# Minibinder substitutions against a Corynebacterium carrier domain-containing protein

Target sequence: MAEQADQVAQKEQGALDDLMASLRVKVATLMNVEVTDLDEDEELMDQGLDSVRLVEVVSFLRDAGYQADFADLAEDSSLAAWRELLEELGEN

Starting binder, 88 residues: SIPELKRMAANFVRREGKNLSDKTVMKIIFIADRLIYMAGKMGFTEAQIRRKLEQLLPAIKELIKKYGNNPKALIKKVGAKADELLNQ

The two are predicted to dock like this:
């Protein structure tokens, strides 16, 4: 019983880690840069991510099962902030 | 035209938001651009998109007056209004 609870928590953390890896690749593709060029703490809107590309990010996240809101992503468009947002949404 | 609607919205937001940070103004413009883009994808005509935008922009002006000192709340409220208009 306690072992199942630990595995569920570990699976949720691994799933978010996998999602963030896929999201970094998606963002790099949308921005036509390498994944290694992305700074986790800089807002992507300052680096040229436009509103159409951000709509595509919202769609990507919703297809992955996270009910991300465009305005919340736009409020802080850094990957670090998006991880925190998804961490909170994924538990709900 | 759609480019003209985008310019009209951006000019309006820059004018009404001149006391807001450049980043906050850009984020509001992003929400207006999204409304135009999503309405087009949903099959609304240019005239229908213009009418939705003509409702959004005065609401943005009022929201700036009310929430101008709280950028996080302002952006959330503008986003909620844009969503409301897309669902009409």
């Amino acid at each position: 019983m306690a072992e199942q609870a630990d595995q569920v928590a570990q699976k949720e953390q691994g799933a978010l880690d996998d999602l963030m890896a896929s999201l970094r690749v998606k963002v790099a593709t949308l921005m036509n840069v390498e994944v290694t060029d992305l700074d986790e703490d800089e807002e992507l809107m300052d680096q040229g991510l436009d509103s159409v590309r951000l709509v595509e990010v919202v769609s990507f996240l919703r297809d992955a099962g996270y009910q991300a809101d465009f305005a919340d992503l736009a409020e802080d468009s850094s990957l670090a902030a998006w991880r925190e947002l998804l961490e909170e949404l994924g538990e709900n | 035209s759609i480019p003209e609607l985008k310019r009209m919205a951006a000019n309006f937001v820059r004018r009404e938001g001149k006391n807001l940070s450049d980043k906050t103004v850009m984020k509001i413009i992003f929400i207006a651009d999204r409304l135009i883009y999503m309405a087009g994808k949903m099959g609304f005509t240019e005239a229908q998109i213009r009418r939705k935008l003509e409702q959004l922009l005065p609401a943005i002006k009022e929201l700036i007056k009310k929430y101008g000192n709280n950028p996080k709340a302002l952006i959330k409220k503008v986003g909620a209004k844009a969503d409301e208009l897309l669902n009409q």

The site on this carrier domain-containing protein combined hydrophobic residues (M45, L49, V52, L54, V55, F70) with acidic ones (E43, D46, D50, D69, D72, E75). The binder faced it with helices 2 and 4. Every structure and binding outcome here was computed, not measured.

Each trial altered the incumbent, the best design so far, and only an improvement was carried forward. All substitutions were in the binder.

## Trial 1: K27H

Binder K27, on helix 2, formed a salt bridge with target E43, lay against M45, A74 and E75, and hydrogen-bonded to the E75 backbone. On this prediction, K27H would make binding much weaker. No reliable pose emerged, probably because histidine lacks lysine's reach and steady positive charge.

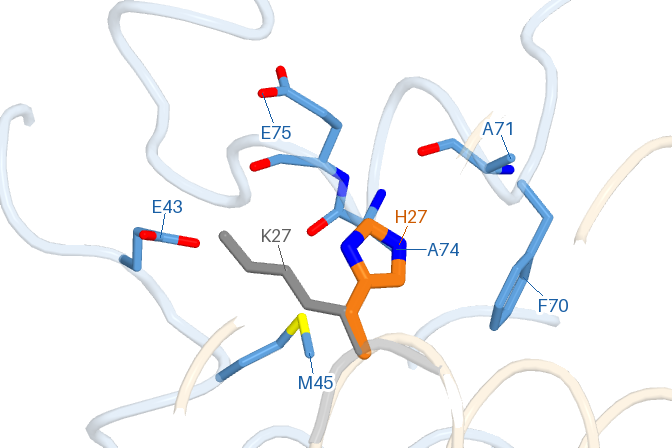
K27H overlaid on the earlier pose near target E43, M45 and E75, with the old side chain gray, the new one orange and target residues blue. Only one of the repeated predictions is pictured each time, with dashes for its possible hydrogen bonds; the description keeps to bonds found in a majority of the models.

## Trial 2: D33L

Binder D33, on helix 2, only grazed target S51. With D33L, the binder was expected to bind less avidly than the incumbent. Leucine grazed S51 too, so the contacts did not explain the decline.

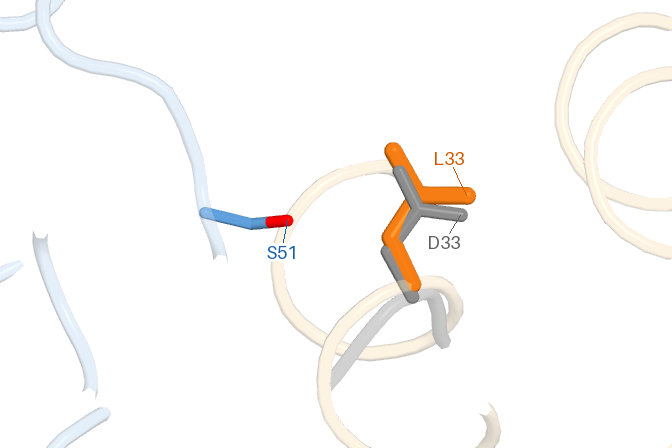
D33L beside target S51.

## Trial 3: K23P

Binder K23, on helix 2, formed salt bridges with target E43 and D46. Carrying K23P, the binder had a far weaker predicted interaction than the incumbent. Its placement became uncertain. Proline removed the charge and may also have disturbed the helix.

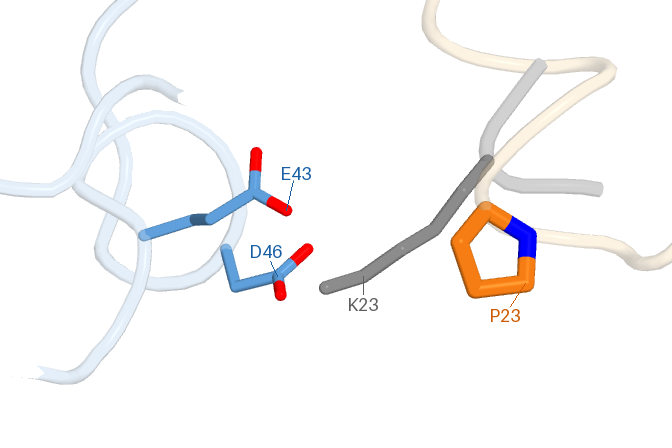
K23P with target E43 and D46.

## Trial 4: Y37S and K76V

Binder Y37, on helix 2, rested against target V52 and V55, while K76, on helix 4, paired with D69 and D72. When Y37S and K76V were introduced, the modelled complex was much weaker. It had no dependable pose. Lost hydrophobic cover, lost charge or both could have been responsible.

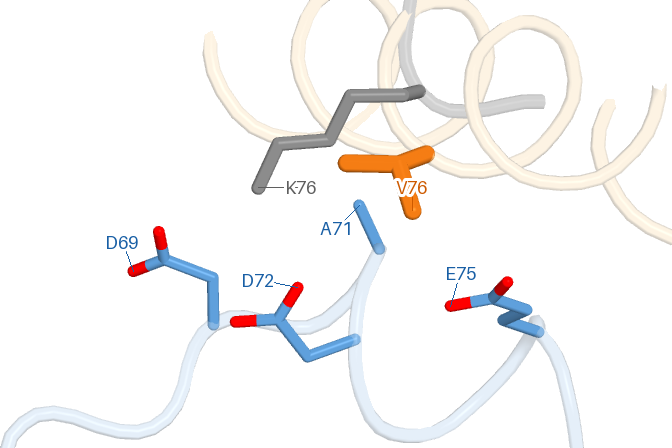
K76V with target D69, A71, D72 and E75.

## Trial 5: Y37M and G79L

Binder Y37 covered target V52 and V55, and G79, on helix 4, brushed A71. In this model, Y37M with G79L appeared to leave the binder far worse at binding. The pose was unresolved. Methionine may have replaced the ring poorly, or leucine may have crowded the space beside A71.

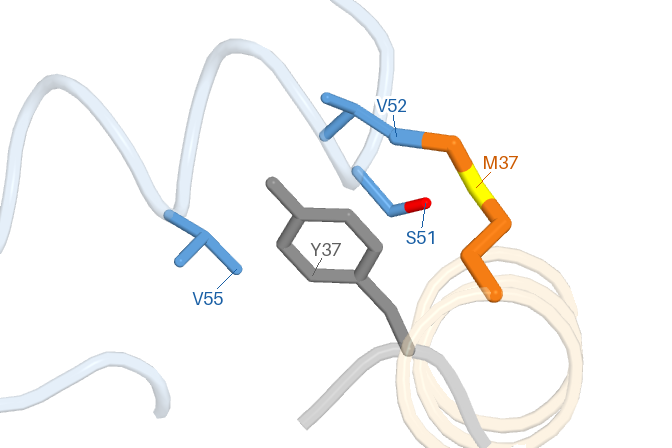
Y37M with target S51, V52 and V55.

## Trial 6: F30N

Binder F30 sat mid-interface on helix 2, against target M45, L49, D50, S51 and F70. F30N was examined, and predicted binding was greatly diminished. No convincing arrangement remained, suggesting that a small polar amide could not fill this largely hydrophobic hollow.

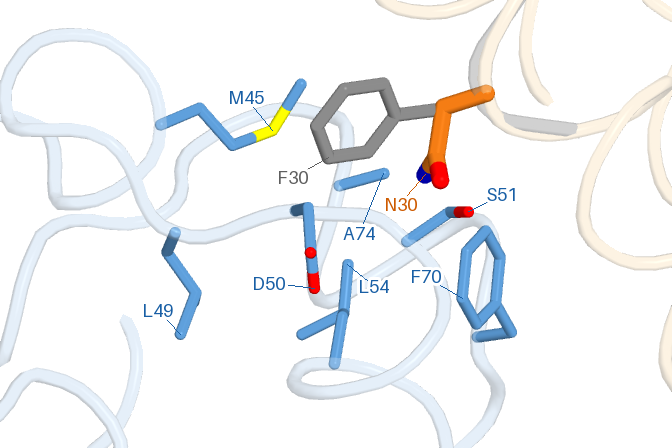
F30N overlaid on the earlier pose near target M45, L49, L54 and F70.

## Trial 7: R34H and K76H

Binder R34, on helix 2, lay along target V55 and F70, and K76 paired with D69 and D72. On this prediction, R34H with K76H would weaken binding sharply. H34 reached only F70, H76 merely skimmed D72 and E75, and binder K27 stopped packing against E75. Shorter, mostly neutral side chains plausibly supplied too little reach and charge.

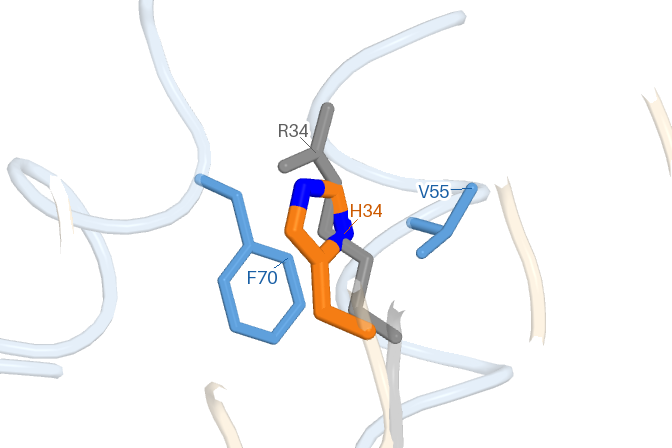
R34H with target V55 and F70.

## Trial 8: G79T

Binder G79 made only light contact with target A71. The G79T binder was expected to bind less avidly than the incumbent. Threonine settled against A71, binder K27 gained a hydrogen bond to the A74 backbone, and binder D83 no longer sat near like-charged D69. However, binder I75 lost target E75, so the added bulk may have displaced helix 4.

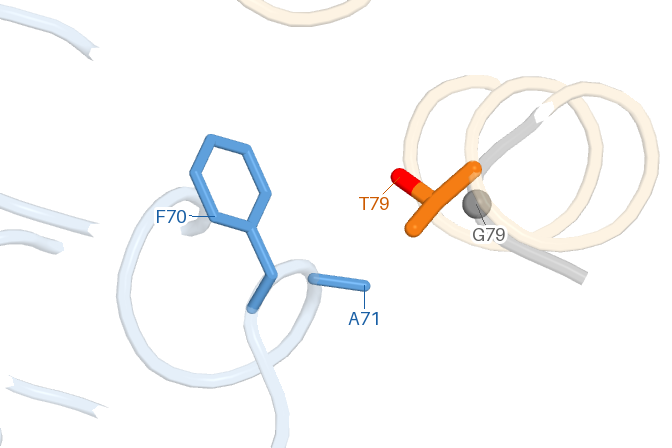
G79T with target F70 and A71.

## Trial 9: R34H and K72E

Binder R34 contacted target V55 and F70, and K72, on helix 4, leaned on E75. Carrying R34H and K72E, the binder formed a much weaker computed interaction than the incumbent. It could not be placed reliably. Glutamate might have repelled E75, but R34H also featured in trial 7's decline.

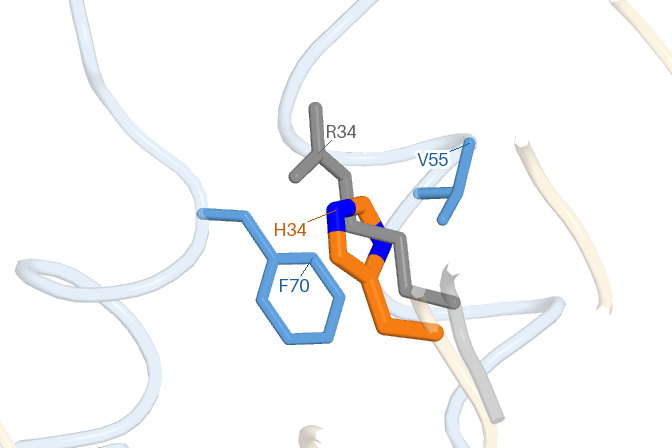
R34H near target V55 and F70.

## Trial 10: F30L and I31A

Binder F30 filled the hollow between target M45 and F70, and neighboring I31 also met F70. When F30L and I31A were introduced, the predicted complex was far weaker. No clear pose was found. Shrinking both side chains probably left the hydrophobic center underfilled, though their shares were unknown.

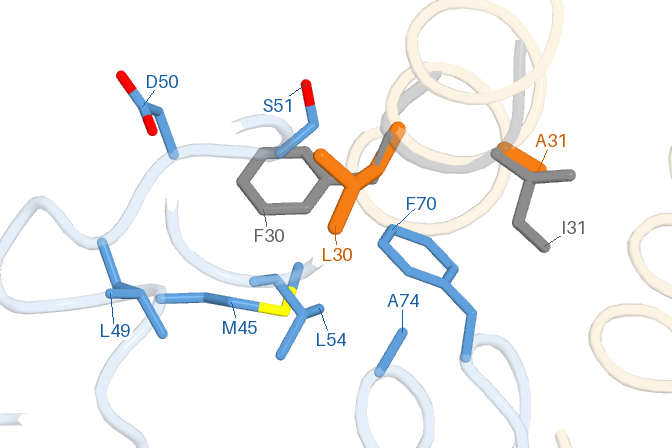
F30L and I31A overlaid on the earlier pose near target M45, L54 and F70.

## Trial 11: K23N

Binder K23 bridged target E43 and D46. In this model, K23N appeared to leave the binder much worse at binding. The pose was again uncertain. Since asparagine and proline both fared badly, the long, charged side chain seemed to matter beyond any effect on the helix.

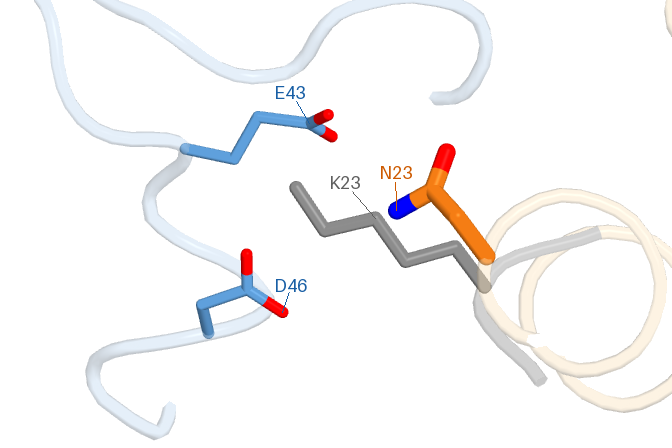
K23N with target E43 and D46.

## Trial 12: M26R

Binder M26, on helix 2, rested on target M45. M26R was tested, and it enhanced predicted binding. Arginine traded that contact for a salt bridge with D46, while binder F30 lost touch with L49. Another positive charge at this acidic edge likely outweighed the lost packing. This variant became the incumbent.

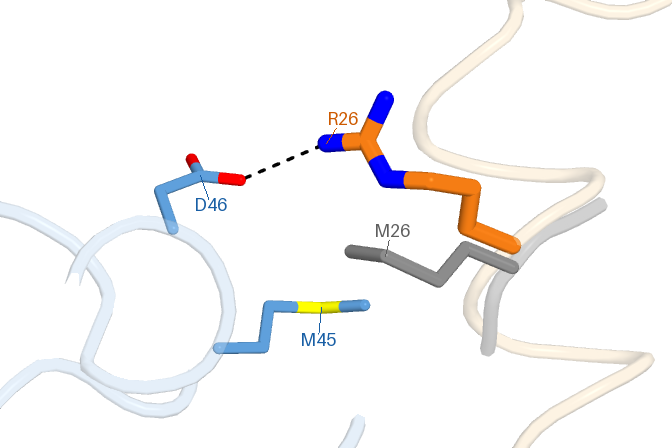
M26R with target M45 and D46.

## Trial 13: Y37I and K76R

Binder Y37 lay over target V52 and V55, and K76 now paired only with D72. On this prediction, Y37I with K76R would make binding far weaker. No trustworthy pose resulted. Because arginine kept the charge, suspicion fell on the missing ring, although neither substitution was tested alone.

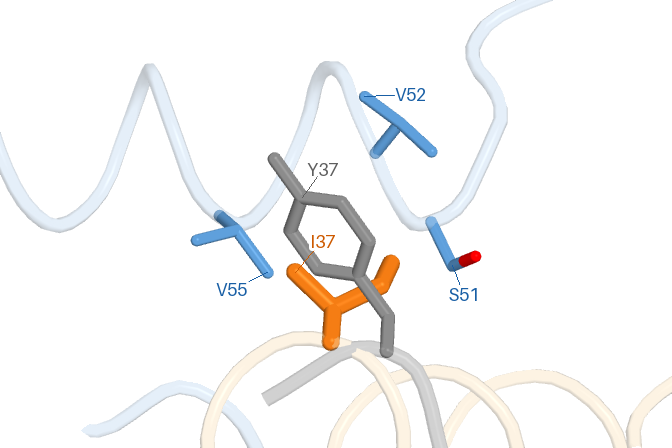
Y37I with target S51, V52 and V55.

## Trial 14: K23N and F30K

Binder K23 paired with target E43 and D46, while F30 now contacted M45, D50, S51, L54 and F70. With K23N and F30K, the binder was expected to bind much less avidly than the incumbent. Its position was poorly defined. K23N had already been costly alone, so any further penalty for burying lysine could not be judged.

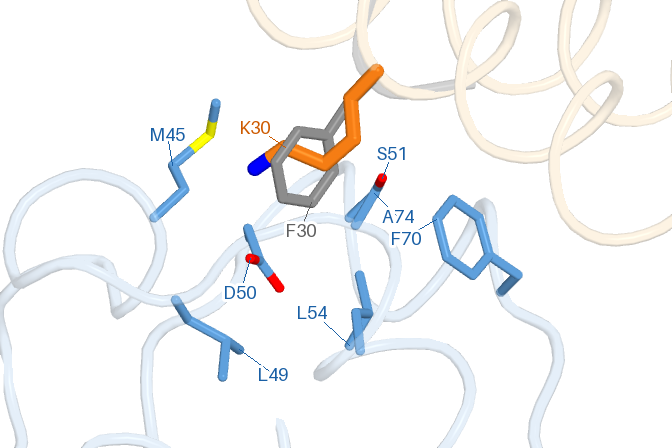
F30K overlaid on the earlier pose near target M45, D50, L54 and F70.

## Trial 15: K27F and Y37W

Binder K27 engaged target E43, M45 and E75, and Y37 covered V52 and V55. Carrying K27F and Y37W, the binder had a far weaker modelled interaction than the incumbent. No credible pose appeared. Losing K27's charge may have sufficed, as K27H suggested, leaving tryptophan's effect unknown.

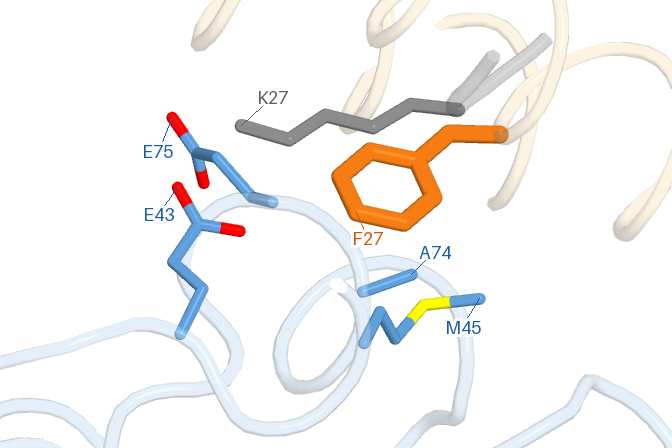
K27F with target E43, M45, A74 and E75.

## Trial 16: R26K

Binder R26 formed a salt bridge with target D46. When R26K was introduced, the predicted complex was about equally tight. Lysine kept that bridge, lay against M45 and hydrogen-bonded to its backbone. The shared positive charge seemed to be what counted. The incumbent retained R26.

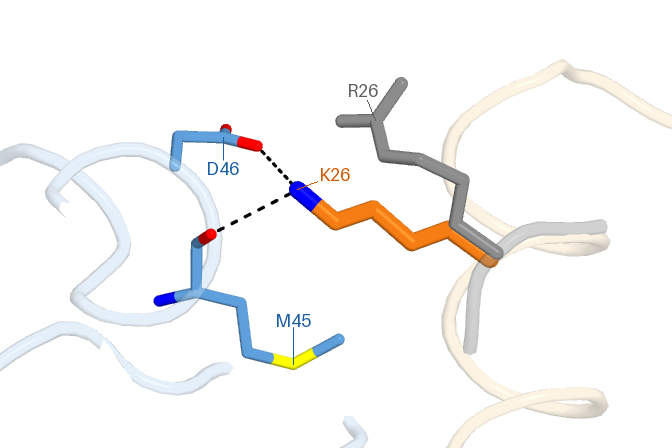
R26K with target M45 and D46.

## Trial 17: R34Y

Binder R34 by now touched only target F70. In this model, R34Y appeared to leave the binder better at binding. Tyrosine contacted both V55 and F70, although binder K76 lost its salt bridge with D72. A large aromatic ring probably suited this nonpolar patch better than arginine. Y34 was carried forward.

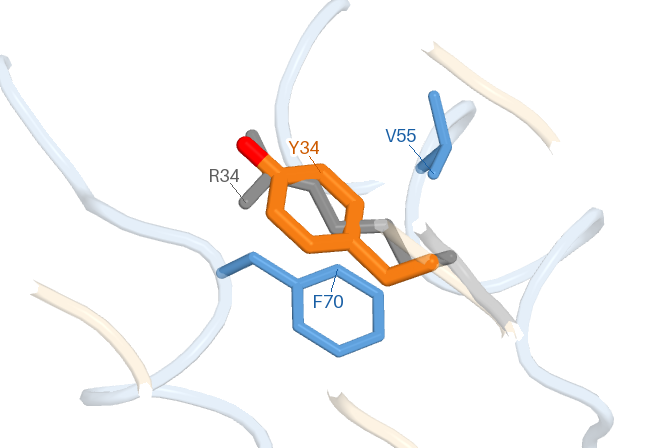
R34Y with target V55 and F70.

## Trial 18: E16Q and F30M

Binder E16, on helix 1, had no consistent target contact, while F30 met target M45, D50, S51, L54 and F70. E16Q and F30M were examined together, and predicted binding was enhanced. Q16 also made no lasting contact, and M30 kept phenylalanine's partners except F70. Flexible methionine may have fitted better, or removing a negative charge may have helped against an acidic target. Both entered the incumbent, with neither isolated.

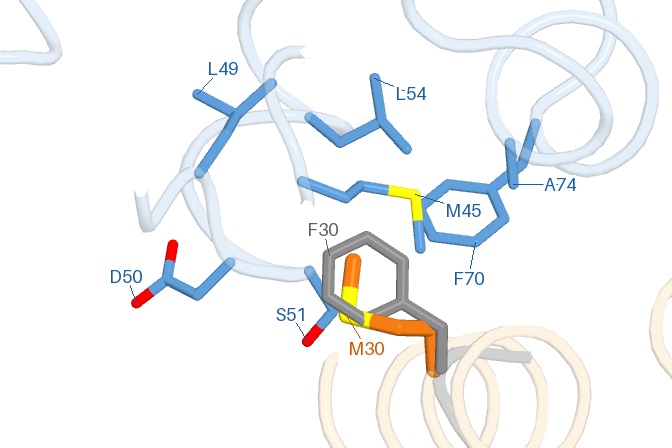
F30M with target M45, D50, S51, L54 and F70.

## Trial 19: M30N

Binder M30 nestled against target M45, D50, S51 and L54. On this prediction, M30N would make binding weaker. Asparagine kept only the M45 packing and made a backbone hydrogen bond with S51, while binder K27 lost M45. As in trial 6, a short polar residue seemed a poor substitute for hydrophobic bulk. M30 stayed.

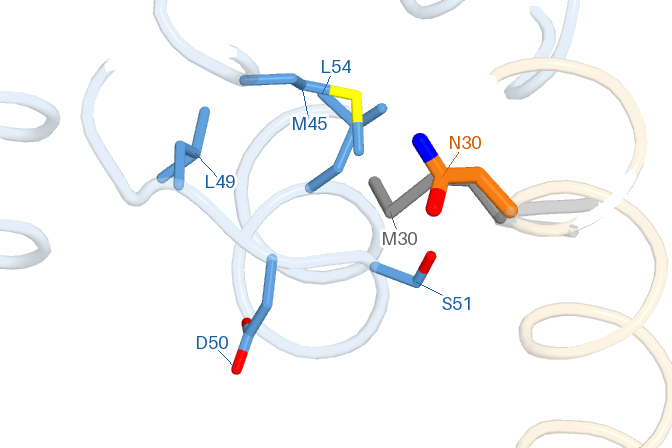
M30N with target M45, L49, D50, S51 and L54.

## The final design

The best design came from trial 18 and carried E16Q, M26R, F30M and R34Y. Its interface was confidently modelled, and its predicted binding far exceeded that of the start.

Final sequence: SIPELKRMAANFVRRQGKNLSDKTVRKIIMIADYLIYMAGKMGFTEAQIRRKLEQLLPAIKELIKKYGNNPKALIKKVGAKADELLNQ

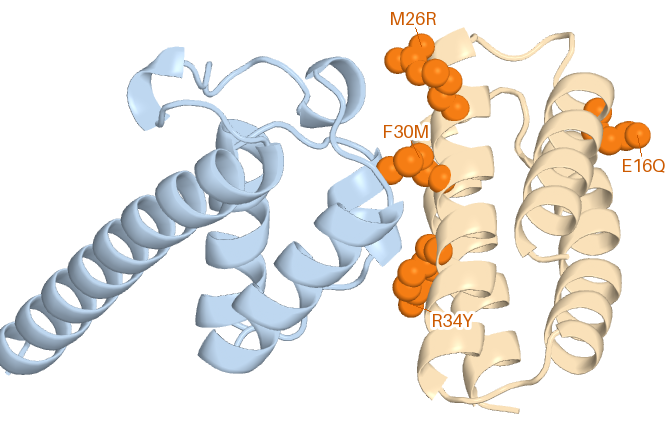
The final complex, with the target pale blue, the binder pale orange and side chains differing from the start as orange spheres.

## What the predictions favored

Binder helix 2 carried most of the interface. Facing target E43 and D46, the predictions favored long, positive side chains: lysine at 23 and 27, and arginine or lysine at 26.

Against the target's hydrophobic center, they favored a sizeable nonpolar residue at binder position 30, methionine or phenylalanine, and tyrosine at 34 over target V55 and F70. Binder I31, Y37 and M38 completed the cover of F70, V52 and V55, though I31 and Y37 were changed only in paired substitutions and M38 never was.

On helix 4, binder K72 and I75 rested against target E75, and glycine was preferred to threonine at 79. K76's salt bridges were absent from the final design, so they appeared dispensable.

The predictions argued against neutral replacements for binder K23 or K27, asparagine at 30, leucine at 33 and added bulk at 79.